The target is a LacI family DNA-binding transcriptional regulator from an unclassified *Microbacterium*; the sequence shown may be only one domain of it. Members of this family typically grip DNA through a small helical domain.

Target sequence: MSGERAPTIEDVATAAHVSRSTVSRVINHDPRVSFAVWEAVTRAIQELAYIPDPSAQALARRRGAAPGAEPDAGPV

The binder is an antibody Fv, a heavy-chain variable domain (HC) paired with a light-chain variable domain (LC). Residues are counted sequentially along each chain, not by an antibody numbering scheme. Binder residues carry the label HC or LC; all others belong to the target.

Starting design: VH: DVQLQESGPGLVKPSQSLSLTCTVTGYSVTSGGPKNWIRQFPGNKLEWMGYINNDGSTAYNPSLKSRISITRDTSKNQFFLQLNSVTTEDTATYYCAISDVIYEYWGQGTLVTVSA VL: DIVLTQSPTIMSVSPGEKVTLTCSASSSSLSFRLYWYQQKPGSSPKVWIYSTSRLASGVPARFSGSGSGTSYSLTISSMEAEDAASYFCLQIRSTPWTFGGGTKLELK

The two are predicted to dock like this:
Amino acid sequence: MSGERAPTIEDVATAAHVSRSTVSRVINHDPRVSFAVWEAVTRAIQELAYIPDPSAQALARRRGAAPGAEPDAGPV
Amino acid sequence: DVQLQESGPGLVKPSQSLSLTCTVTGYSVTSGGPKNWIRQFPGNKLEWMGYINNDGSTAYNPSLKSRISITRDTSKNQFFLQLNSVTTEDTATYYCAISDVIYEYWGQGTLVTVSA
Amino acid sequence: DIVLTQSPTIMSVSPGEKVTLTCSASSSSLSFRLYWYQQKPGSSPKVWIYSTSRLASGVPARFSGSGSGTSYSLTISSMEAEDAASYFCLQIRSTPWTFGGGTKLELK
Repeated sequence: MSGERAPTIEDVATAAHVSRSTVSRVINHDPRVSFAVWEAVTRAIQELAYIPDPSAQALARRRGAAPGAEPDAGPV
Repeated sequence: DVQLQESGPGLVKPSQSLSLTCTVTGYSVTSGGPKNWIRQFPGNKLEWMGYINNDGSTAYNPSLKSRISITRDTSKNQFFLQLNSVTTEDTATYYCAISDVIYEYWGQGTLVTVSA
Repeated sequence: DIVLTQSPTIMSVSPGEKVTLTCSASSSSLSFRLYWYQQKPGSSPKVWIYSTSRLASGVPARFSGSGSGTSYSLTISSMEAEDAASYFCLQIRSTPWTFGGGTKLELK
């Protein structure tokens, strides 16, 4: 992976083969998102270690190259 | 690390308004996933109250009708709950929470008692 | 509103026994939009299983989730003392997002 550059929403969109706006709909829990789209986007988010908030992304990157210390997942 | 903390009065009289603040560190109130208020009643039932999105738009539980307002202050990185015309049935532990796509962040909760 | 029914309200289980907690939706298929939370006294709820079947980070492998249509389950293959807690399901298929009433799982 590109080690020094923080992942972006565009990187997620490219990896999931969807538009940037579709990634945004997944992030915002849009009920119109299909399972196939949700699965592709969440897989891309996990693979890239993408966090959709810049401050939280920076904090996660400062915890270093120890990717096993991930926060819990969920809708709320 | 991402931290959320609820603050506000623990005791509110019936017919008054309940006002709570969620103070957020390590996550912006204007980006990422929705910023939620959830409450837990005596007897442990959970109720989603509503959220404010990163663009400032809101969604509310219809059970709260026009009594609820969720707002934010981007300069202080806080979001707020206002619940009007409270009754003893609004006694609950109130949580703020942010739902990222993969991850969730919850405050510890604050008990609000509505009593004369 | 989608109503989620969790029954029974309290379940007592011996160590090592298999546990199955159920969550039934009133009329709508939830598909992947069903979540499970664990809550211990004095703590906020923690997401335990997301998207019906995916374990949250740090959740022991003895937990699993399954379901389709209106019927969903959380299973513990072998009950451990630390699994005693209240478990809630949540649907995010449509607003308002709604929780089930919860099942308190106790160690016998």

Every structure and every outcome below came from a computational model; no binding was measured in the laboratory.

In the starting pose, both chains straddled a helical surface and its neighbouring loops. HC Val101 and HC Ile102, in CDR-H3, lay against a largely greasy patch that included Val26, Ile27 and Ile45. CDR-H1 ran along Asp53 and Ala56, where HC Gly26 and HC Ser28 bonded through their backbones. On the light chain, the side chain of LC Arg33 reached backbone groups at Asp30, Pro31 and Val33, while LC Trp97 lay against His29. LC Phe32 covered Phe35 and Trp38.

Each mutant was compared with the parent, the best design so far. A mutant predicted to be better became the new parent; otherwise the parent stayed.

### Trial 1: HC positions 99 and 103

With proline in place of HC Ser99 and serine in place of HC Tyr103, the modelled interface deteriorated, and the parent was kept. Both positions lie in CDR-H3. HC Ser99 had made a backbone hydrogen bond to His29, and HC Tyr103 had rested on Pro71 and Ala73. In the mutant, Pro99 met Trp38 instead, Ser103 had no lasting contact, and the binder sat differently. Proline's rigid ring may have disturbed the loop, but the paired substitutions cannot be separated.

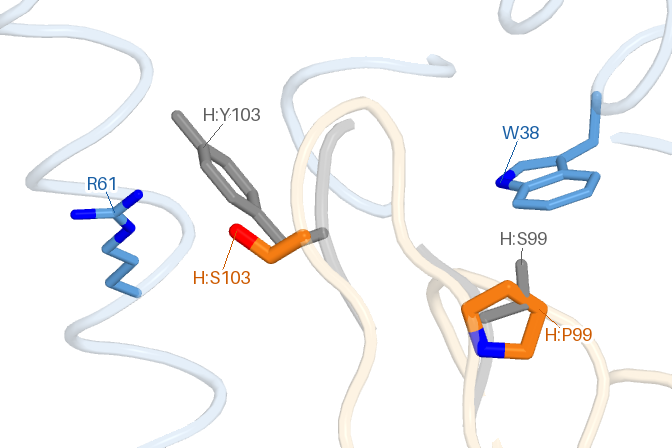
Proline in place of HC Ser99 and serine in place of HC Tyr103, old side chains gray, new ones orange and target residues Trp38 and Arg61 blue, with the old binder laid onto the new pose. Each close-up shows one of several predicted models, with close polar atoms joined by dashes; the text counts only contacts that most of the models share.

### Trial 2: HC position 103

Valine in place of HC Tyr103 was expected to hurt, so the parent did not change. The tyrosine's contacts with Pro71 and Ala73 disappeared, and valine found no steady partner. The pose also shifted: HC Tyr27 exchanged Asp53 and Ala56 for Pro52, HC Ser28 lost its backbone bond to Asp53, and HC Val101 gained Trp38. The contacts record this rearrangement without showing what caused it.

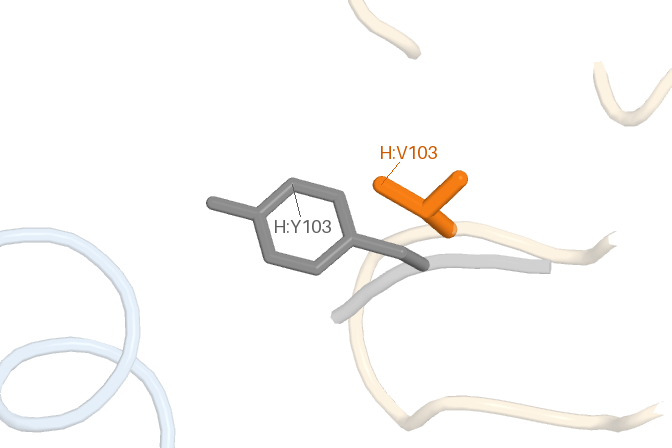
Valine in place of HC Tyr103, with the old binder laid onto the new pose and no target residue close enough to be drawn.

### Trial 3: LC position 92

Threonine in place of LC Ile92 improved the modelled interface, and this mutant became the parent. In CDR-L3, the isoleucine had only grazed His29; threonine both touched that residue and formed a hydrogen bond with it. Nearby, HC Val101 and LC Arg33 gained contact with Trp38, while LC Phe32 lost its contact there. A small polar side chain probably suits His29 better than a purely greasy one.

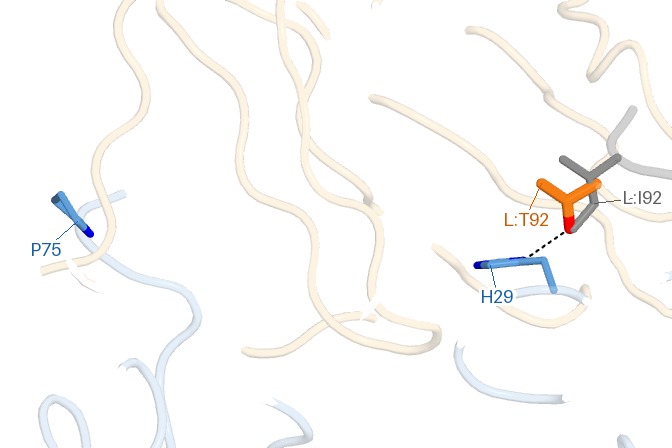
Threonine in place of LC Ile92, with target residues His29 and Pro75.

### Trial 4: HC position 104

Aspartate in place of HC Glu104 left the predicted binding about level, and the parent was retained. This CDR-H3 residue had no steady target contact before or after. The substitution shortens the side chain but keeps its negative charge, which fits so small an effect.

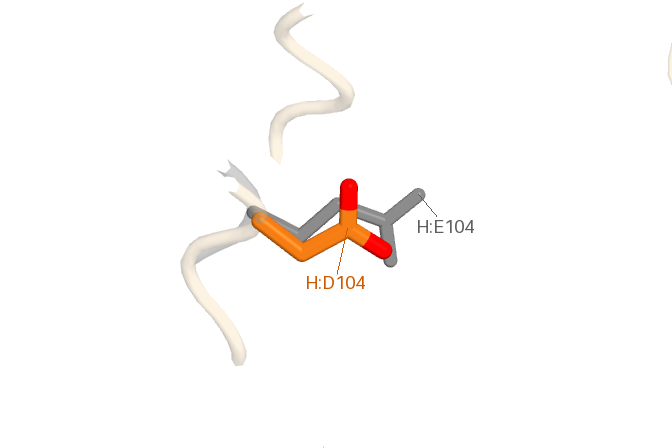
Aspartate in place of HC Glu104, with no target residue close enough to be drawn.

### Trial 5: HC position 103 and LC position 32

Combining threonine in place of HC Tyr103 with asparagine in place of LC Phe32 gave a better modelled interface, and both substitutions were carried forward. In this parent, HC Tyr103 had touched Ile51; Thr103 touched nothing steadily. In CDR-L1, LC Phe32 had lain on Phe35. Asn32 kept that contact, added Glu39 and hydrogen-bonded to it. A polar amide is a plausible partner for the acidic Glu39, though the pairing leaves each substitution's share unknown.

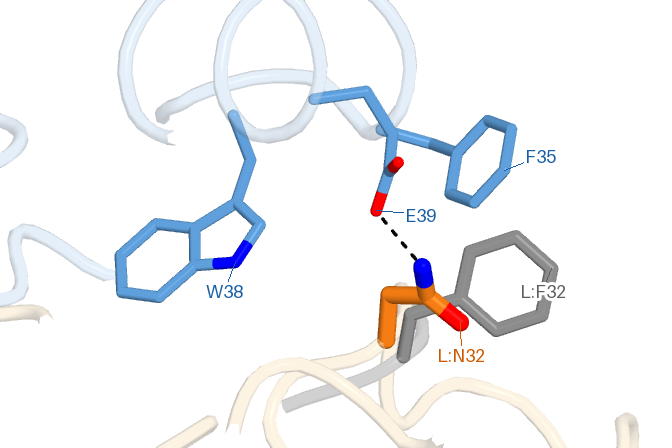
Asparagine in place of LC Phe32, with target residues Phe35, Trp38 and Glu39.

### Trial 6: LC position 92

Glycine in place of LC Thr92 was expected to hurt badly, and the parent stood. The threonine's hydrogen bond and contact with His29 both vanished, and the binder adopted a different pose. Glycine has no side chain with which to replace either interaction, which probably contributed to the large loss.

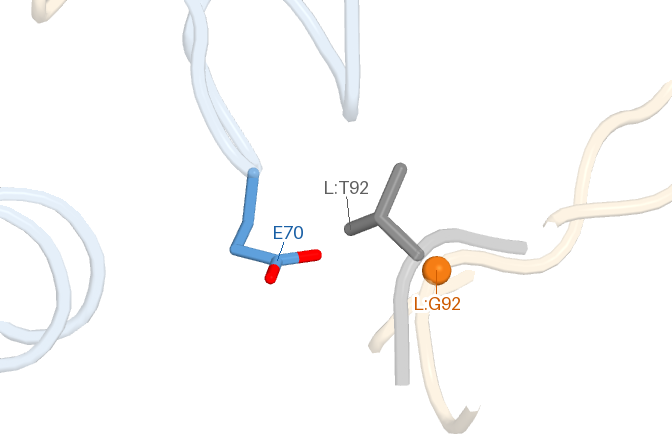
Glycine in place of LC Thr92, with the old binder laid onto the new pose and target residue Glu70 drawn.

### Trial 7: LC position 33

When phenylalanine took the place of LC Arg33, the modelled interface deteriorated; the parent was unchanged. The arginine side chain had hydrogen-bonded to the backbone of His29, Asp30 and Val33 while lying against Trp38. Phenylalanine instead met Arg43, Gln46 and Glu47 in a different pose. Its side chain cannot form conventional hydrogen bonds, so it likely could not replace the arginine's polar network.

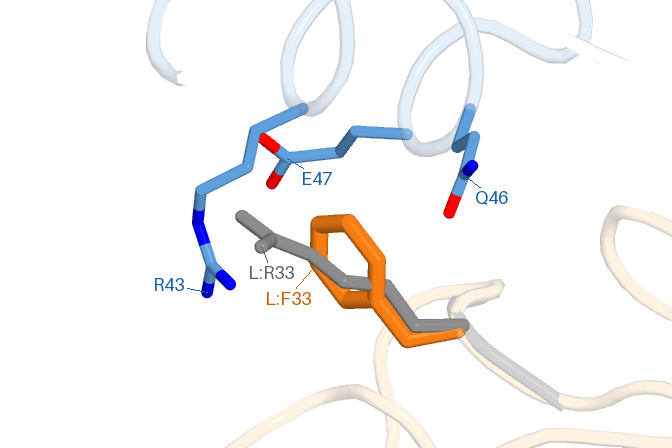
Phenylalanine in place of LC Arg33, with the old binder laid onto the new pose and target residues Arg43, Gln46 and Glu47.

### Trial 8: LC position 93

Valine in place of LC Arg93 made little predicted difference, and the parent remained. This CDR-L3 arginine had bonded through its side chain to the backbone of Pro31, whereas valine only brushed that residue. HC Pro34, LC Ser31 and LC Asn32 also lost contacts, with His29, Phe35 and Glu39 respectively. Why these losses cost so little is not evident from the contacts.

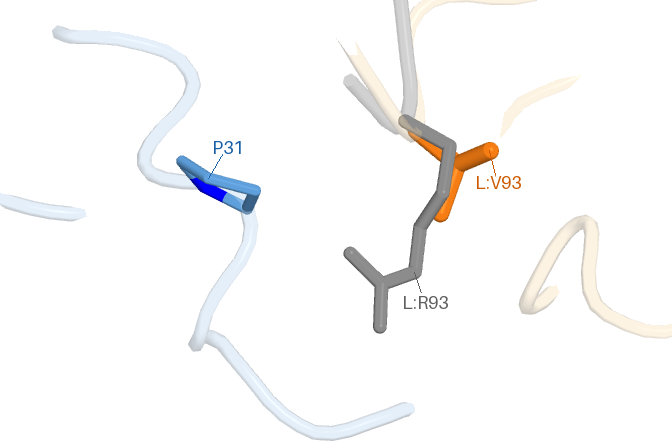
Valine in place of LC Arg93, with target residue Pro31.

### Trial 9: LC position 35

Lysine in place of LC Tyr35 was predicted to weaken binding, so the parent was kept. In CDR-L1, the tyrosine had lain against His29; lysine made no steady contact, and the pose changed. Swapping an aromatic ring for a flexible, charged chain probably removed a useful surface beside the histidine.

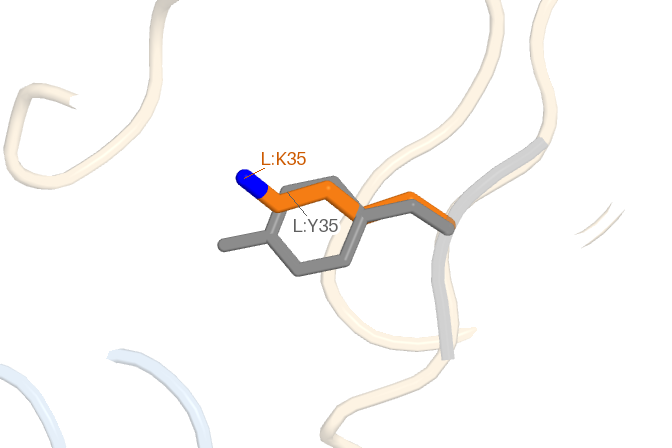
Lysine in place of LC Tyr35, with the old binder laid onto the new pose and no target residue close enough to be drawn.

### Trial 10: HC position 104

Aspartate in place of HC Glu104, now tried in the parent carrying HC Thr103 and LC Asn32, improved the modelled interface and was carried forward. As in its earlier test, neither side chain had a steady target contact. The contacts therefore do not explain the gain, nor why the same substitution had been neutral before.

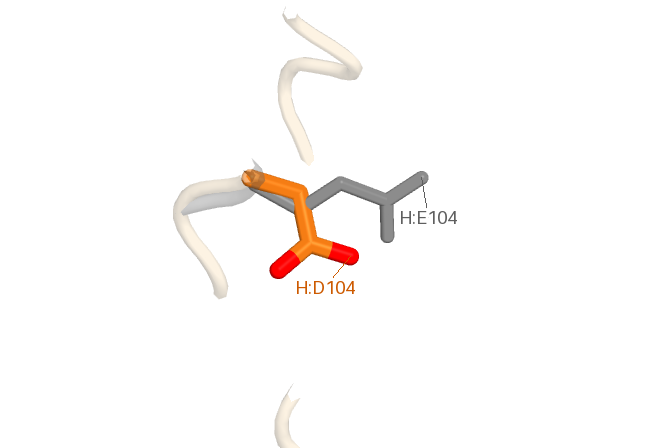
Aspartate in place of HC Glu104 in the later parent, with no target residue close enough to be drawn.

### Trial 11: HC positions 99 and 105

Arginine in place of HC Ser99 together with alanine in place of HC Tyr105 was expected to hurt severely, and the parent was kept. The original residues had made only light contact, with His29 and Ile51 respectively. The model could not place the mutant reliably, so its new contacts cannot be interpreted. Arginine's bulk and charge may have been hard to fit, but the double substitution leaves this unresolved.

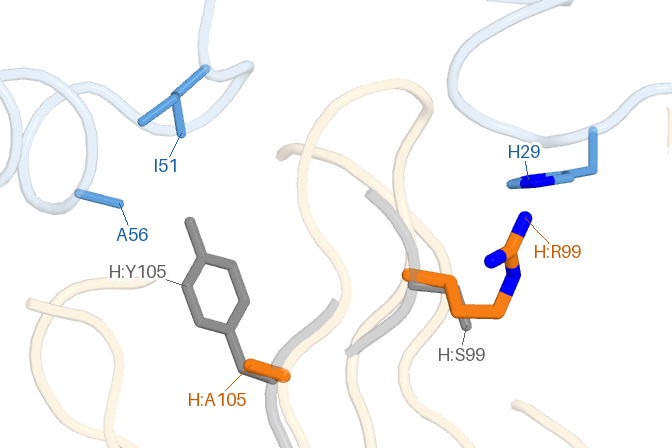
Arginine in place of HC Ser99 and alanine in place of HC Tyr105, laid onto the earlier design's pose, with target residues His29, Ile51 and Ala56.

### Trial 12: HC position 32

Asparagine in place of HC Gly32 led to a worse modelled interface, and the parent stayed. The CDR-H1 glycine had lightly met Ile27, Asn28 and Pro52. Asparagine hydrogen-bonded to the backbone of Arg25, Val26 and Asp30 and touched His29, Val33 and Trp38, but in a different pose. The larger side chain may have needed room that the parent's arrangement lacked; more local bonds did not mean better predicted binding.

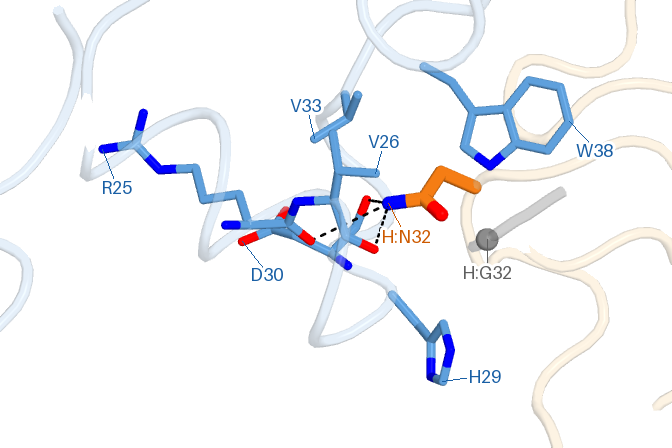
Asparagine in place of HC Gly32, with the old binder laid onto the new pose and target residues Arg25, Val26, His29, Asp30, Val33 and Trp38.

### Trial 13: HC position 26 and LC position 54

Serine in place of HC Gly26 and serine in place of LC Arg54 together left the expected binding about the same; neither was adopted. Ser26 preserved the backbone-to-backbone hydrogen bond with Ala56. LC Arg54, in CDR-L2, had bonded to Gln46 but sat near the like-charged Arg43, and Ser54 had no steady contact. Losing a bond and a repulsion at once may have roughly balanced.

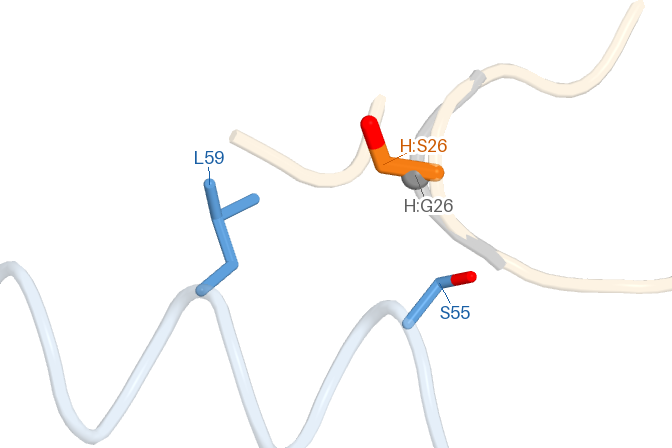
Serine in place of HC Gly26, with target residues Ser55 and Leu59.

### Trial 14: LC position 97

Tyrosine in place of LC Trp97 was expected to hurt, and the parent was retained. The CDR-L3 tryptophan had lain firmly against His29; tyrosine touched His29 and Asn28 only lightly. LC Arg93 gained contact with Pro31, while HC Asn53 lost Asn28. Tyrosine is also aromatic but smaller, so it probably covered the histidine less well.

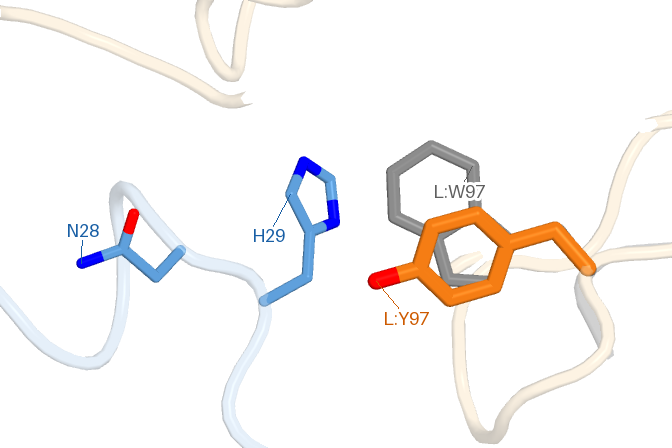
Tyrosine in place of LC Trp97, with target residues Asn28 and His29.

### Trial 15: HC position 54

Tryptophan in place of HC Asn54 produced no clear change in the modelled interface, and the parent stood. The CDR-H2 asparagine had made slight contact with Asn28; tryptophan made similarly slight contact with Ser24 and Asn28. Added aromatic bulk probably brings little where it finds so little surface to cover.

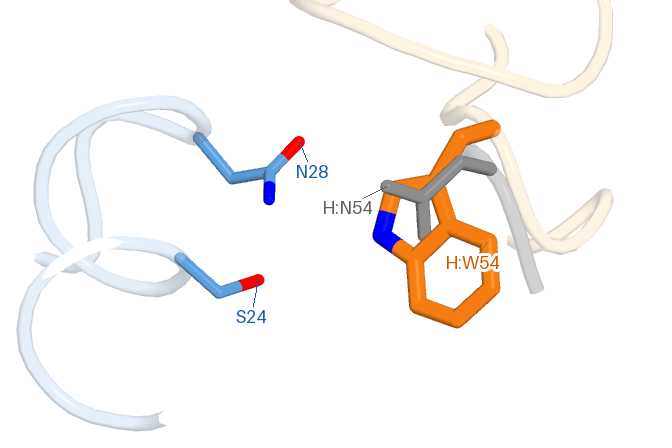
Tryptophan in place of HC Asn54, with target residues Ser24 and Asn28.

### Trial 16: LC position 51

With tyrosine in place of LC Ser51, the modelled interface deteriorated, leaving the parent in place. The CDR-L2 serine had hydrogen-bonded to Trp38. Tyrosine lay against Trp38 and Glu39 instead, and LC Arg54 gained bonds to Thr42. In exchange, LC Asn32 lost Glu39 and HC Val101 lost Trp38. The bulkier ring may have crowded out these neighbouring contacts.

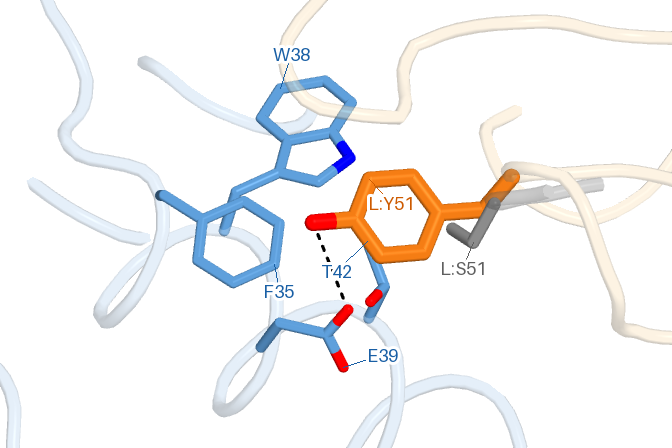
Tyrosine in place of LC Ser51, with target residues Phe35, Trp38, Glu39 and Thr42.

### Trial 17: HC positions 26 and 99

Methionine in place of HC Gly26 plus threonine in place of HC Ser99 was predicted to be roughly neutral, so the parent did not change. Met26 kept the backbone bond to Ala56 and added contact with Leu59. Thr99, like the serine, only skimmed His29, now also touching Ile27. The conserved backbone bond and the modest change at position 99 are consistent with a level result.

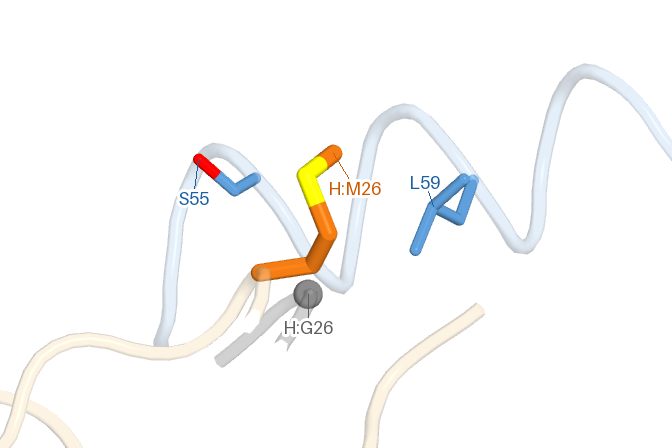
Methionine in place of HC Gly26, with target residues Ser55 and Leu59.

### Trial 18: HC position 51 and LC position 32

Glycine in place of HC Tyr51 and arginine in place of LC Asn32 were together expected to hurt greatly, and the parent was kept. HC Tyr51 had only grazed Asn28, and Gly51 only grazed Phe35. LC Asn32 lost its contacts with Phe35 and Glu39, including the hydrogen bond, and Arg32 made none in the new pose. Arginine's charge should have suited Glu39, so charge matching alone evidently did not secure the contact; the two substitutions' shares remain unknown.

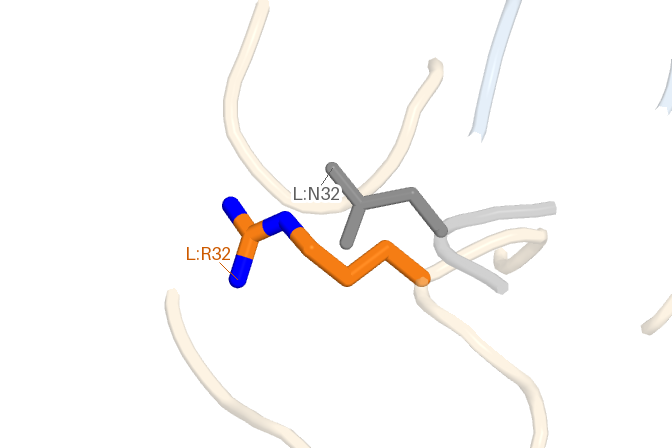
Arginine in place of LC Asn32, with the old binder laid onto the new pose and no target residue close enough to be drawn.

### What this target wants from a binder

The best design overall was the parent established in trial 10, carrying LC Thr92, HC Thr103, LC Asn32 and HC Asp104. Its predicted binding was far better than that of the starting design.

Final design: VH: DVQLQESGPGLVKPSQSLSLTCTVTGYSVTSGGPKNWIRQFPGNKLEWMGYINNDGSTAYNPSLKSRISITRDTSKNQFFLQLNSVTTEDTATYYCAISDVITDYWGQGTLVTVSA VL: DIVLTQSPTIMSVSPGEKVTLTCSASSSSLSNRLYWYQQKPGSSPKVWIYSTSRLASGVPARFSGSGSGTSYSLTISSMEAEDAASYFCLQTRSTPWTFGGGTKLELK

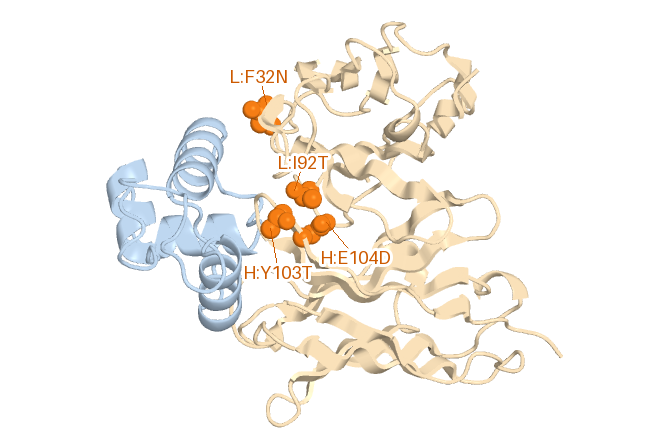
The whole final complex, with the target pale blue, the binder pale orange and side chains that differ from the start shown as orange spheres.

The predictions favor a greasy centre with polar contacts around it. HC Val101 and HC Ile102 fill that centre, against Val26, Ile27, Trp38 and Ile45, although neither was varied. Around His29, they favor threonine at LC 92 over isoleucine or glycine, tyrosine over lysine at LC 35, and tryptophan over tyrosine at LC 97. Arginine at LC 33 is preferred to phenylalanine, plausibly because it can reach the target's exposed backbone. Beside Trp38 and Glu39, small serine at LC 51 is favored over tyrosine, while asparagine at LC 32 looks suitable, though its support comes from paired substitutions.

In CDR-H1, glycine is favored over asparagine at HC 32. HC 26 appears tolerant as long as its backbone bond to Ala56 survives. HC 54 and LC 93 also seem forgiving, as may LC 54. At HC 99, threonine was tolerated in a pair, while the pairs containing proline or arginine fared worse. Evidence at HC 103 is mixed: valine hurt alone, while threonine succeeded alongside LC Asn32. Aspartate at HC 104 helped only in the later parent, for reasons the contacts do not reveal.

The predictions advise against removing the side chain at LC 92, adding bulk at HC 32 or LC 51, and giving up the arginine at LC 33. They also caution against counting contacts: new ones helped little when the rest of the interface had to move.